# Designing a minibinder against TenI

The surface of the bacterial regulatory protein TenI that this binder covers is mostly helical. One helix runs through its middle, offering methionine and leucine among polar neighbours, with glutamates toward one end of the patch and lysine toward the other. The 66-residue minibinder meets it with its second and third helices.

Target sequence: MFKRIAVTNRSLCSAGLEEQVEKICKERLCEALILREKDLSEQDYLGLAMTIKAVCNEYGVDFICNNMPSVAEKLGCKMQLSYQSFLEQNWERDTYVWVSVHTVEEAVNAEKLGANALIAGHIFMTDCKKGLAPRGLDFLKDICRAVSIPVFAIGGIDDSNSEAVKLAGAQGECRMSWYMRY

Starting binder: NREEIKREAKRTAKKIVSLGLNSEGRQVVYNAIYRAVEKAEGEPTAVAFNQELAKATARERRRRAQ

Co-folded model of the target and the binder:
């Protein structure tokens, strides 16, 4: 099934993050959530992660830690990593990991090294990545053809272009501001 | 042990919900409890306790809203 993935940014929420996450989970708007809060210390991230994970679990939404392997290990939850961070980790454990990739070569290598899914981005123009050219649907198609694990698209996705993402072969999509402002 | 942690977390959750804090205020309290438990019992116990506390608090808030 096509997976809808919320990516957090608490600075975009008019209410608190916990309330926003509960709202989108209660409305059944996503199947997974990536807790992405880049300015937090590891300790503050851990505390927030326990709160948000509890909300996600209550509604059957997959909870994923962004770029915090130690927190993911402590909580026994899934993680999402940059490609470079993924290469630096020792994968002696049964850790469920999604890896962000920006080239077909990274995608193939991440799959070879045991990634469970890929996040390919950014696909469309977005304010969050000003100054960076979008990689476009051809890049997404190339990634999807090159690997057998799920590929989730990210970057500039909304209702106007989501169908194109699915038709390119992605098995899911990530949105940030769409969920945070819902 | 985990069952004792669950019992204590449930009692603590009721106290926290009674304070009427918003989510930001609850997070401050959770973090303070984490540090206290970590100092007294070590990090594995602090993680286990606060995971159970987050679950119990969410349950208690829903119970009172019904």
């Amino acid at each position: 099934m096509f997976k809808r993935i919320a990516v957090t940014n608490r600075s975009l929420c008019s209410a608190g993050l916990e309330e926003q996450v509960e709202k989108i989970c209660k409305e059944r708007l996503c199947e997974a959530l990536i807790l992405r809060e880049k300015d937090l210390s590891e300790q503050d991230y851990l505390g927030l992660a326990m709160t948000i994970k509890a909300v996600c679990n209550e509604y059957g939404v997959d909870f994923i830690c962004n770029n915090m392997p130690s927190v993911a290990e402590k909580l026994g939850c899934k993680m999402q990593l940059s490609y470079q961070s993924f290469l630096e980790q020792n994968w002696e454990r049964d850790t469920y990991v999604w890896v962000s990739v920006h080239t077909v070569e990274e995608a193939v290598n991440a799959e070879k090294l045991g990634a469970n899914a890929l996040i390919a981005g950014h696909i469309f123009m977005t304010d969050c990545k000003k100054g960076l050219a979008p990689r476009g649907l051809d890049f997404l198609k190339d990634i999807c053809r090159a690997v057998s694990i799920p590929v989730f698209a990210i970057g500039g996705i909304d209702d106007s272009n989501s169908e194109a993402v699915k038709l390119a072969g992605a098995q899911g999509e990530c949105r940030m501001s769409w969920y945070m402002r819902y | 042990n985990r069952e004792e942690i669950k019992r204590e977390a449930k009692r603590t959750a009721k106290k926290i919900v009674s304070l009427g804090l918003n989510s930001e205020g609850r997070q401050v309290v959770y973090n303070a409890i984490y540090r206290a438990v970590e100092k007294a019992e070590g990090e594995p116990t602090a993680v286990a306790f606060n995971q159970e506390l987050a679950k119990a608090t969410a349950r208690e808030r829903r119970r009172r809203a019904q």

All structures and binding changes here are computational predictions, not measurements.

At the start, the binder's Tyr34, Asn50 and Gln51 gather around the target's Met50, while its Gln27 hydrogen-bonds to the target's Thr51 and Gly47 backbone. The binder's Arg26 and Arg61 form salt bridges with the target's Glu18, its Arg62 with Glu58, and its Glu43 with Lys74. Each mutant is built on the running best and compared with it. Substitutions are always in the binder.

## The face of helix 2

With Asn31 to His and Arg35 to Met, the binder's predicted hold on the target loosens greatly. Asn31 only grazes the target's Asp44 and Gly47, and Arg35 its Gln43, yet the mutant cannot be placed reliably. Such light contacts do not explain the loss, and neither substitution can be singled out.

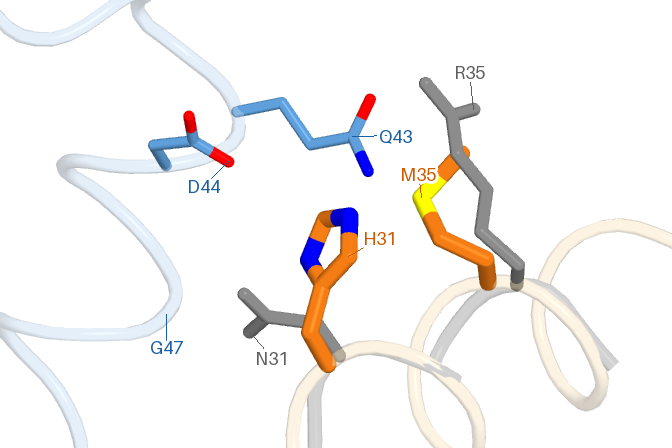
Asn31 to His and Arg35 to Met, overlaid on the earlier pose near the target's Gln43, Asp44 and Gly47, with old side chains gray, new ones orange and target residues blue. In every panel, a dashed line is a polar contact in that particular model; only those that persist from model to model count as bonds in the text.

Arg26 to His with Ala54 to Gly is predicted to impair binding severely. No dependable complex emerges. Histidine is shorter than arginine and mostly neutral, a poor replacement in the salt bridge to the target's Glu18. Glycine removes a methyl group beside the target's Met50, Thr51 and Ala54 and tends to destabilize helices. Either could be responsible.

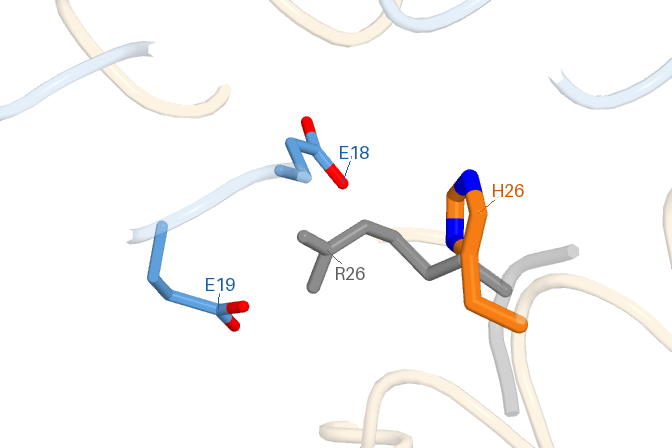
Arg26 to His, overlaid on the earlier pose beside the target's Glu18 and Glu19.

Once Tyr34 to Arg and Arg35 to Met are made, the binder is expected to grip far more loosely than the running best. Its placement again becomes uncertain. The tyrosine ring lies against the target's Leu46 and Met50, greasy partners ill suited to a charged group. However, both mutants carrying Met35 fare badly, so we cannot blame position 34 alone.

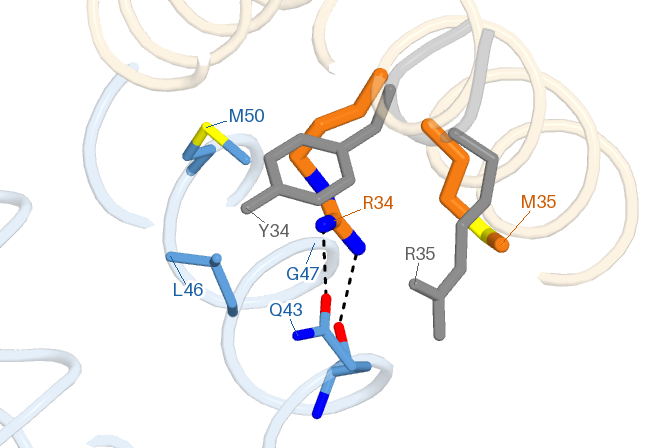
Tyr34 to Arg and Arg35 to Met, with the target's Gln43, Leu46, Gly47 and Met50.

## Around the edges of the interface

With Ala48 to Gln, the modelled hold tightens greatly, and this mutant becomes the running best. Neither residue at this helix 3 position keeps steady contact with the target. Elsewhere, the binder's Gln51 gains a hydrogen bond to the target's Lys53, and its Ser23 switches its hydrogen bond from the target's Glu19 to Glu18. The effect seems indirect, perhaps a small change in how the helices sit.

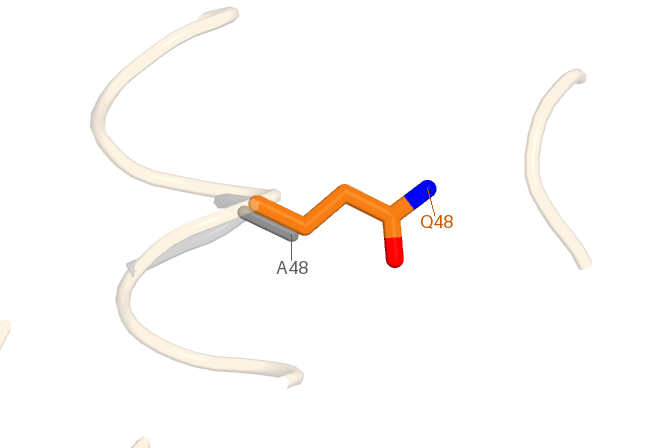
Ala48 to Gln, with no target residue close enough to draw.

Ser23 to Pro is expected to weaken binding sharply. Serine hydrogen-bonds to the target's Glu18, whereas the proline mutant has no trustworthy bound position. Proline lacks both the hydroxyl and the backbone NH, and its ring may distort this early part of helix 2.

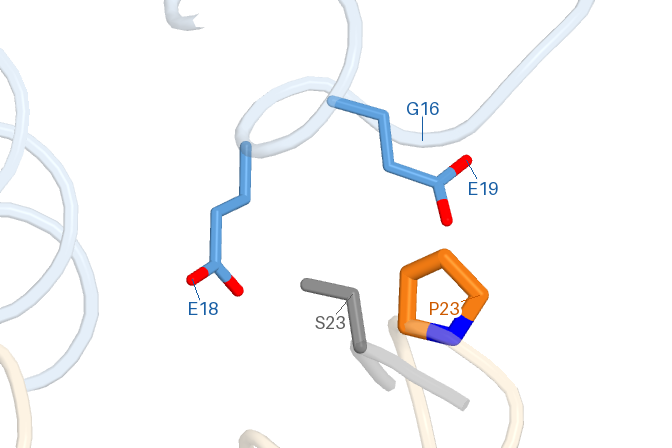
Ser23 to Pro, with the target's Gly16, Glu18 and Glu19.

Once Lys15 to Leu is made, the binder is predicted to grip about as tightly as the running best. This helix 1 position makes no lasting target contact with either side chain, which likely explains the indifference. Lys15 stays.

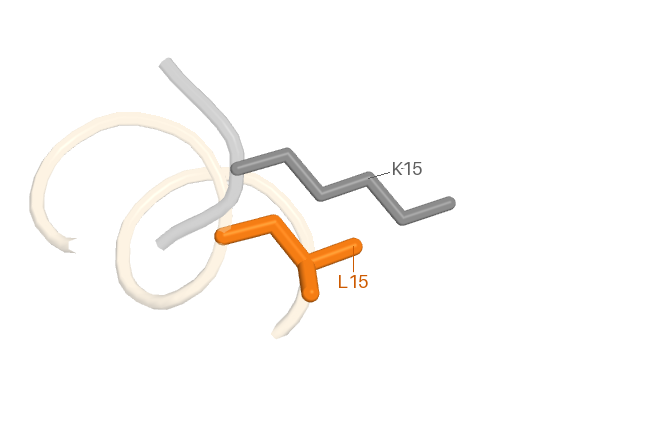
Lys15 to Leu, with no target residue within drawing range.

## Helix 3 and the middle of the site

With Glu43 to Gln and Gln51 to Phe, the computed hold loosens greatly. Gln43 still touches the target's Lys74 but cannot form a salt bridge. Phe51 gives up the target's Met50 and Leu75 and the hydrogen bond to Lys53, resting instead against Lys53 and Ala54. The binder's Ser23 also loses its bond to the target's Glu18. New contacts from the binder's Gln27, Lys55 and Arg59 evidently fail to compensate.

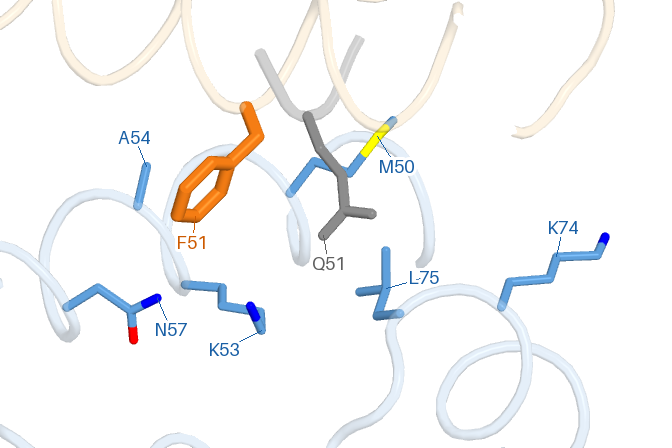
Gln51 to Phe, with the target's Met50, Lys53, Ala54, Asn57, Lys74 and Leu75.

Gln51 to Glu is predicted to impair binding. Glutamate keeps the packing against the target's Met50 and Leu75 and turns the hydrogen bond with Lys53 into a salt bridge. That looks attractive, but a charge beside nonpolar groups must shed water, and this may cost more than the ion pair returns.

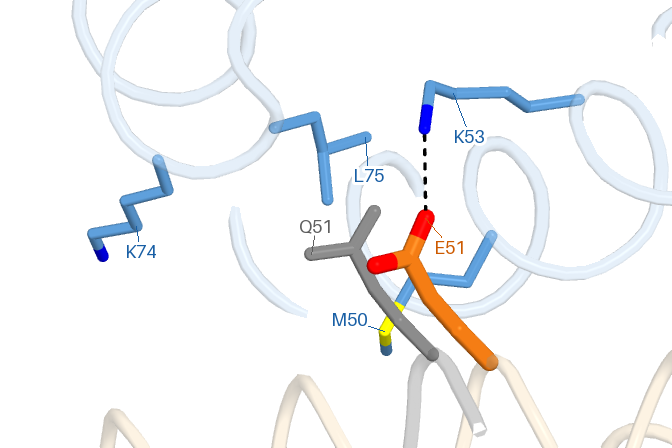
Gln51 to Glu, with the target's Met50, Lys53, Lys74 and Leu75.

Once Ala54 to Tyr is made, the binder is expected to grip more loosely than the running best. Alanine only brushes the target, while tyrosine lies against its Glu18, Thr51 and Ala54 and hydrogen-bonds to Glu18. But the binder's Gln51 loses its packing on the target's Met50 and its bond to Lys53, and Ser23 reverts to the target's Glu19. The ring appears to gain contacts at its neighbours' expense.

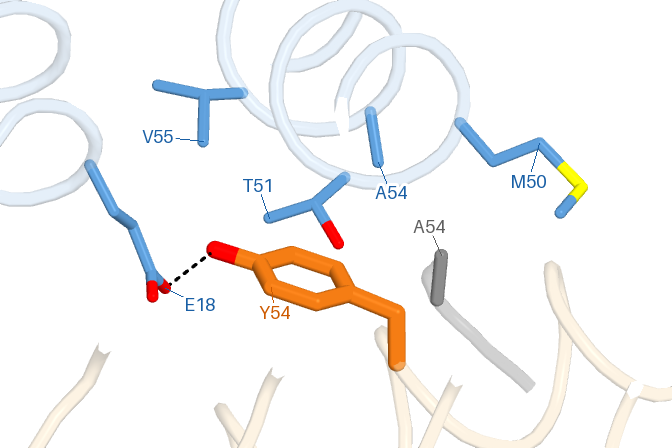
Ala54 to Tyr, with the target's Glu18, Met50, Thr51, Ala54 and Val55.

## The acidic ends of the site

With Arg62 to Leu, the predicted hold tightens greatly, and Leu62 joins Gln48 in the running best. Arginine's salt bridge to the target's Glu58 disappears, and leucine only skims Glu58 and Tyr59. However, the binder's Arg59 takes over the salt bridge, and its Ala58 settles against the target's Ala54. The end of helix 3 plausibly sits better with the charge supplied from one turn earlier.

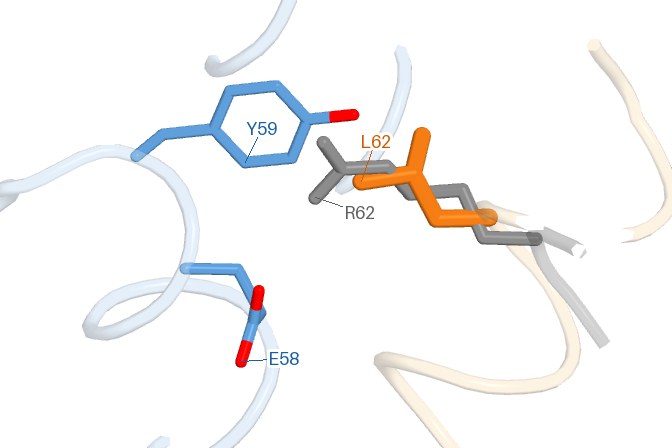
Arg62 to Leu, with the target's Glu58 and Tyr59.

Ser23 to Pro is predicted to impair binding severely in this background too. Serine packs against and hydrogen-bonds to the target's Glu18, which proline scarcely reaches. Farther away, the binder's Gln51 loses its bond to the target's Lys53, and its Ala54 and Ala58 lose their packing. Such distant losses suggest that proline shifts the whole binder.

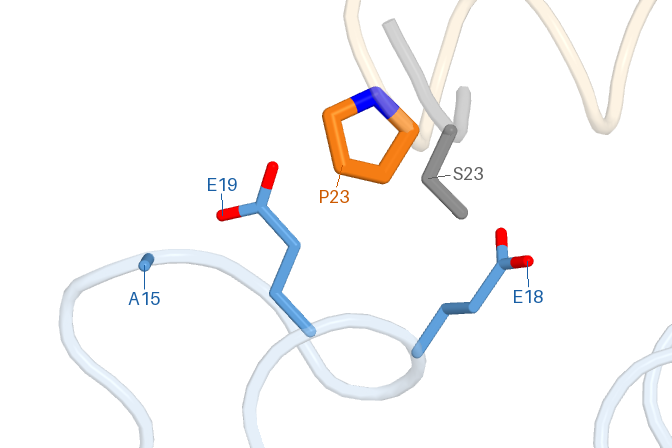
Ser23 to Pro, with the target's Ala15, Glu18 and Glu19.

## Across the contact face of helices 2 and 3

Once Ser23 to Lys and Gln51 to Ile are made, the modelled grip is far looser than that of the running best. No reliable complex forms in the prediction. Lysine could complement the target's Glu18 but is much longer than serine, and isoleucine could suit its Met50 and Leu75 but cannot hydrogen-bond to Lys53. Their effects cannot be separated.

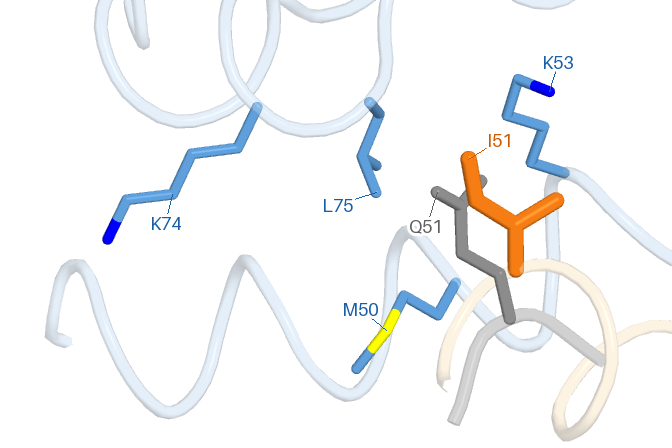
Gln51 to Ile, with the target's Met50, Lys53, Lys74 and Leu75.

With Glu41 to Lys and Gln51 to Glu, the computed hold loosens. Position 41 has no steady target contact before or after. Glu51 again keeps its packing and forms a salt bridge with the target's Lys53. Since it lowered predicted binding alone, it is the likelier cause.

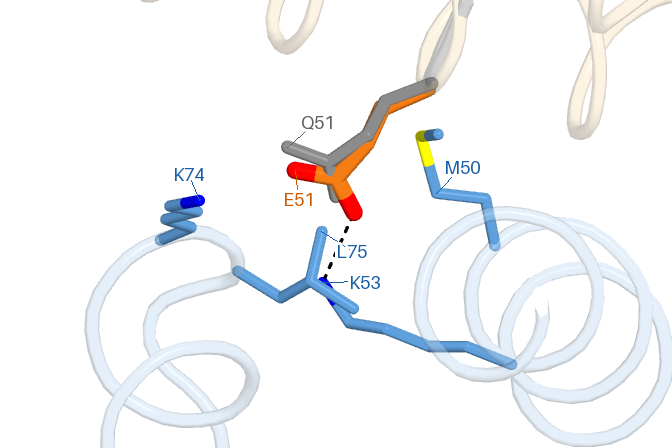
Gln51 to Glu, shown with Met50, Lys53, Lys74 and Leu75 of the target.

Asn50 to Trp is expected to damage binding badly. Asparagine rests against the target's Met50, but with tryptophan the binder finds no convincing position. Although aromatic rings often pair well with methionine, this one may simply be too large for the space.

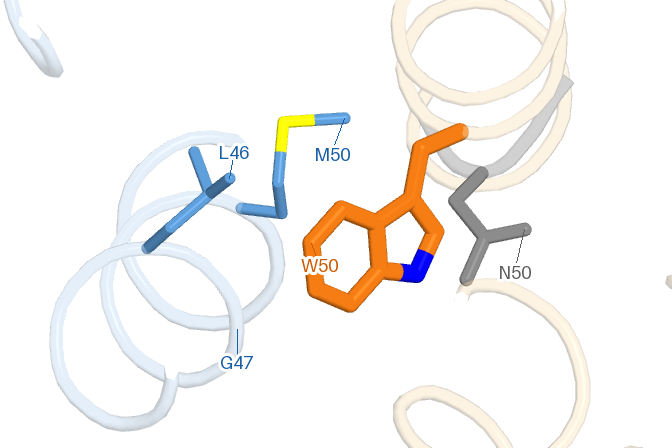
Asn50 to Trp, with the target's Leu46, Gly47 and Met50.

Once Ala54 to Gln is made, the binder is predicted to grip far more loosely than the running best. Alanine now packs against the target's Met50, and with glutamine the binding geometry becomes uncertain. Together with the tyrosine mutant, this suggests that longer side chains disturb a close approach, though size does not explain why glutamine fares worse.

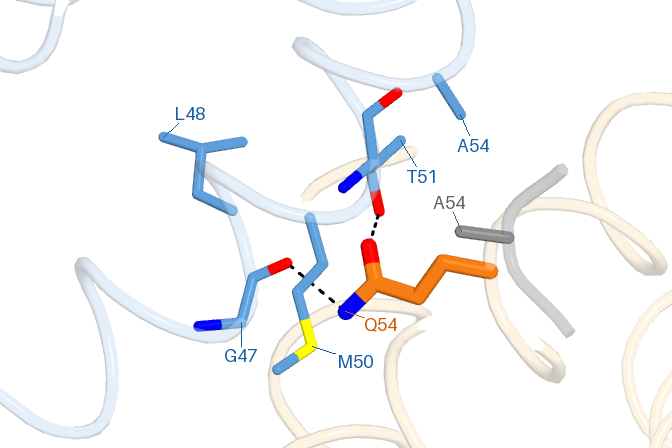
Ala54 to Gln, with the target's Gly47, Leu48, Met50, Thr51 and Ala54.

With Glu43 to Gln alone, the predicted hold loosens greatly. Glutamate packs against the target's Lys74 and forms a salt bridge with it, while the neutral mutant cannot be positioned with confidence. The side chains have nearly the same shape, so charge is the likely difference. This substitution may also have contributed to the loss seen alongside Phe51.

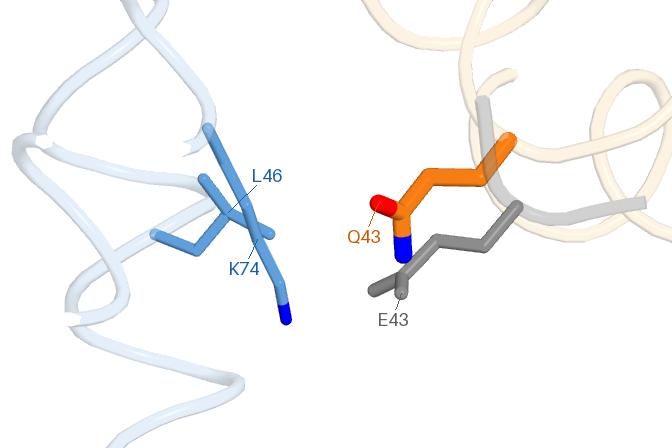
Glu43 to Gln, with the target's Leu46 and Lys74.

## Near the target's Thr51, Val55 and Glu58

Tyr30 to Leu with Ala58 to Leu is predicted to improve binding, and both enter the running best. Position 30 only grazes the target's Thr51 either way. Leu58 trades alanine's contact with the target's Ala54 for Val55 and Glu58, while the binder's Lys55 picks up the target's Ala54. The binder's Ser23 lets go of the target's Glu18, and its Ala54 of Met50. Leucine against valine is an appealing hydrophobic explanation, but neither substitution is tested alone.

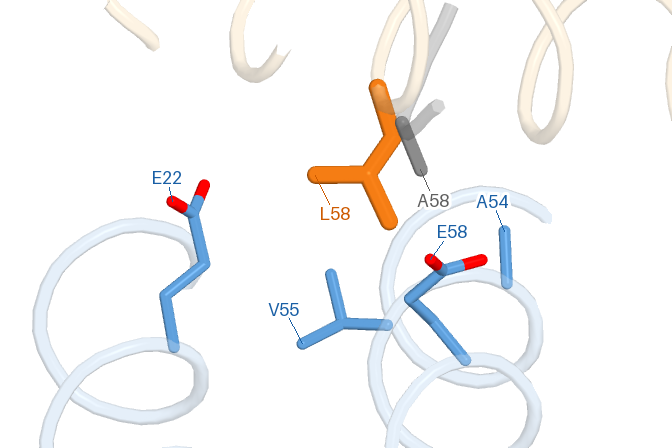
Ala58 to Leu, with the target's Glu22, Ala54, Val55 and Glu58.

Once Leu62 to Ile is made, the binder is expected to grip about as tightly as the running best. Leucine by now packs against the target's Glu58, while isoleucine lightly touches Glu58 and Tyr59. This spot seems to accept either branching pattern, and Leu62 stays.

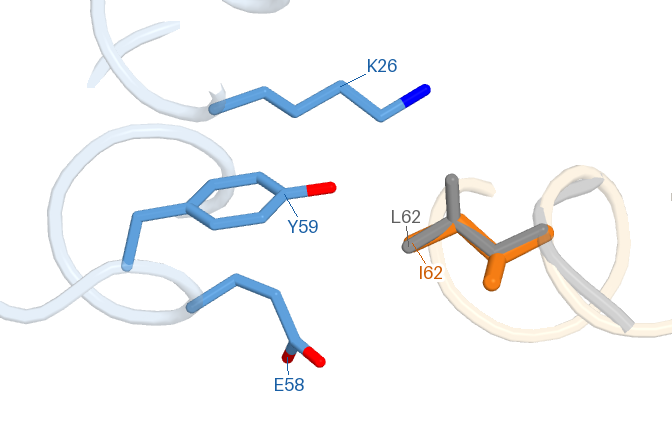
Leu62 to Ile, with the target's Lys26, Glu58 and Tyr59.

## The whole interface

The best design overall carries Tyr30 to Leu, Ala48 to Gln, Ala58 to Leu and Arg62 to Leu. It is predicted to bind far better than the starting design, with a confidently modelled interface.

Final binder: NREEIKREAKRTAKKIVSLGLNSEGRQVVLNAIYRAVEKAEGEPTAVQFNQELAKATLRERLRRAQ

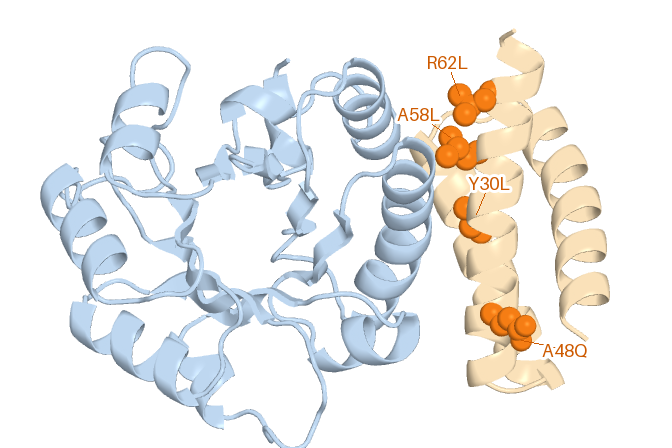
The final complex, with the target pale blue, the binder pale orange and side chains that differ from the start as orange spheres.

## What TenI wants from a binder

In the centre, the predictions favor a close fit around the target's Met50. The binder's Tyr34 covers Leu46 and Met50, compact Asn50 sits alongside, and neutral Gln51 combines packing on Met50 and Leu75 with a hydrogen bond to Lys53. The binder's Gln27, never varied, supplies hydrogen bonds to the target's Gly47 and Thr51.

Around the rim, they favor complementary charges: the binder's Glu43 for the target's Lys74, Arg26 for Glu18, Arg61 for Glu18 and Glu22, and Arg59 for Glu58. Of these, only Glu43 is tested alone. Near the target's Val55 and Glu58 they favor aliphatic side chains, with binder Leu58 (introduced together with Leu30) and leucine or isoleucine at 62. Gln48 is favored despite having no steady target contact.

In the binder, the predictions argue against proline at 23, a neutral amide at 43, tryptophan at 50, glutamate at 51, and tyrosine or glutamine in place of the small Ala54. An added salt bridge or extra contact does not guarantee better predicted binding, so judge each substitution by what happens across the whole interface.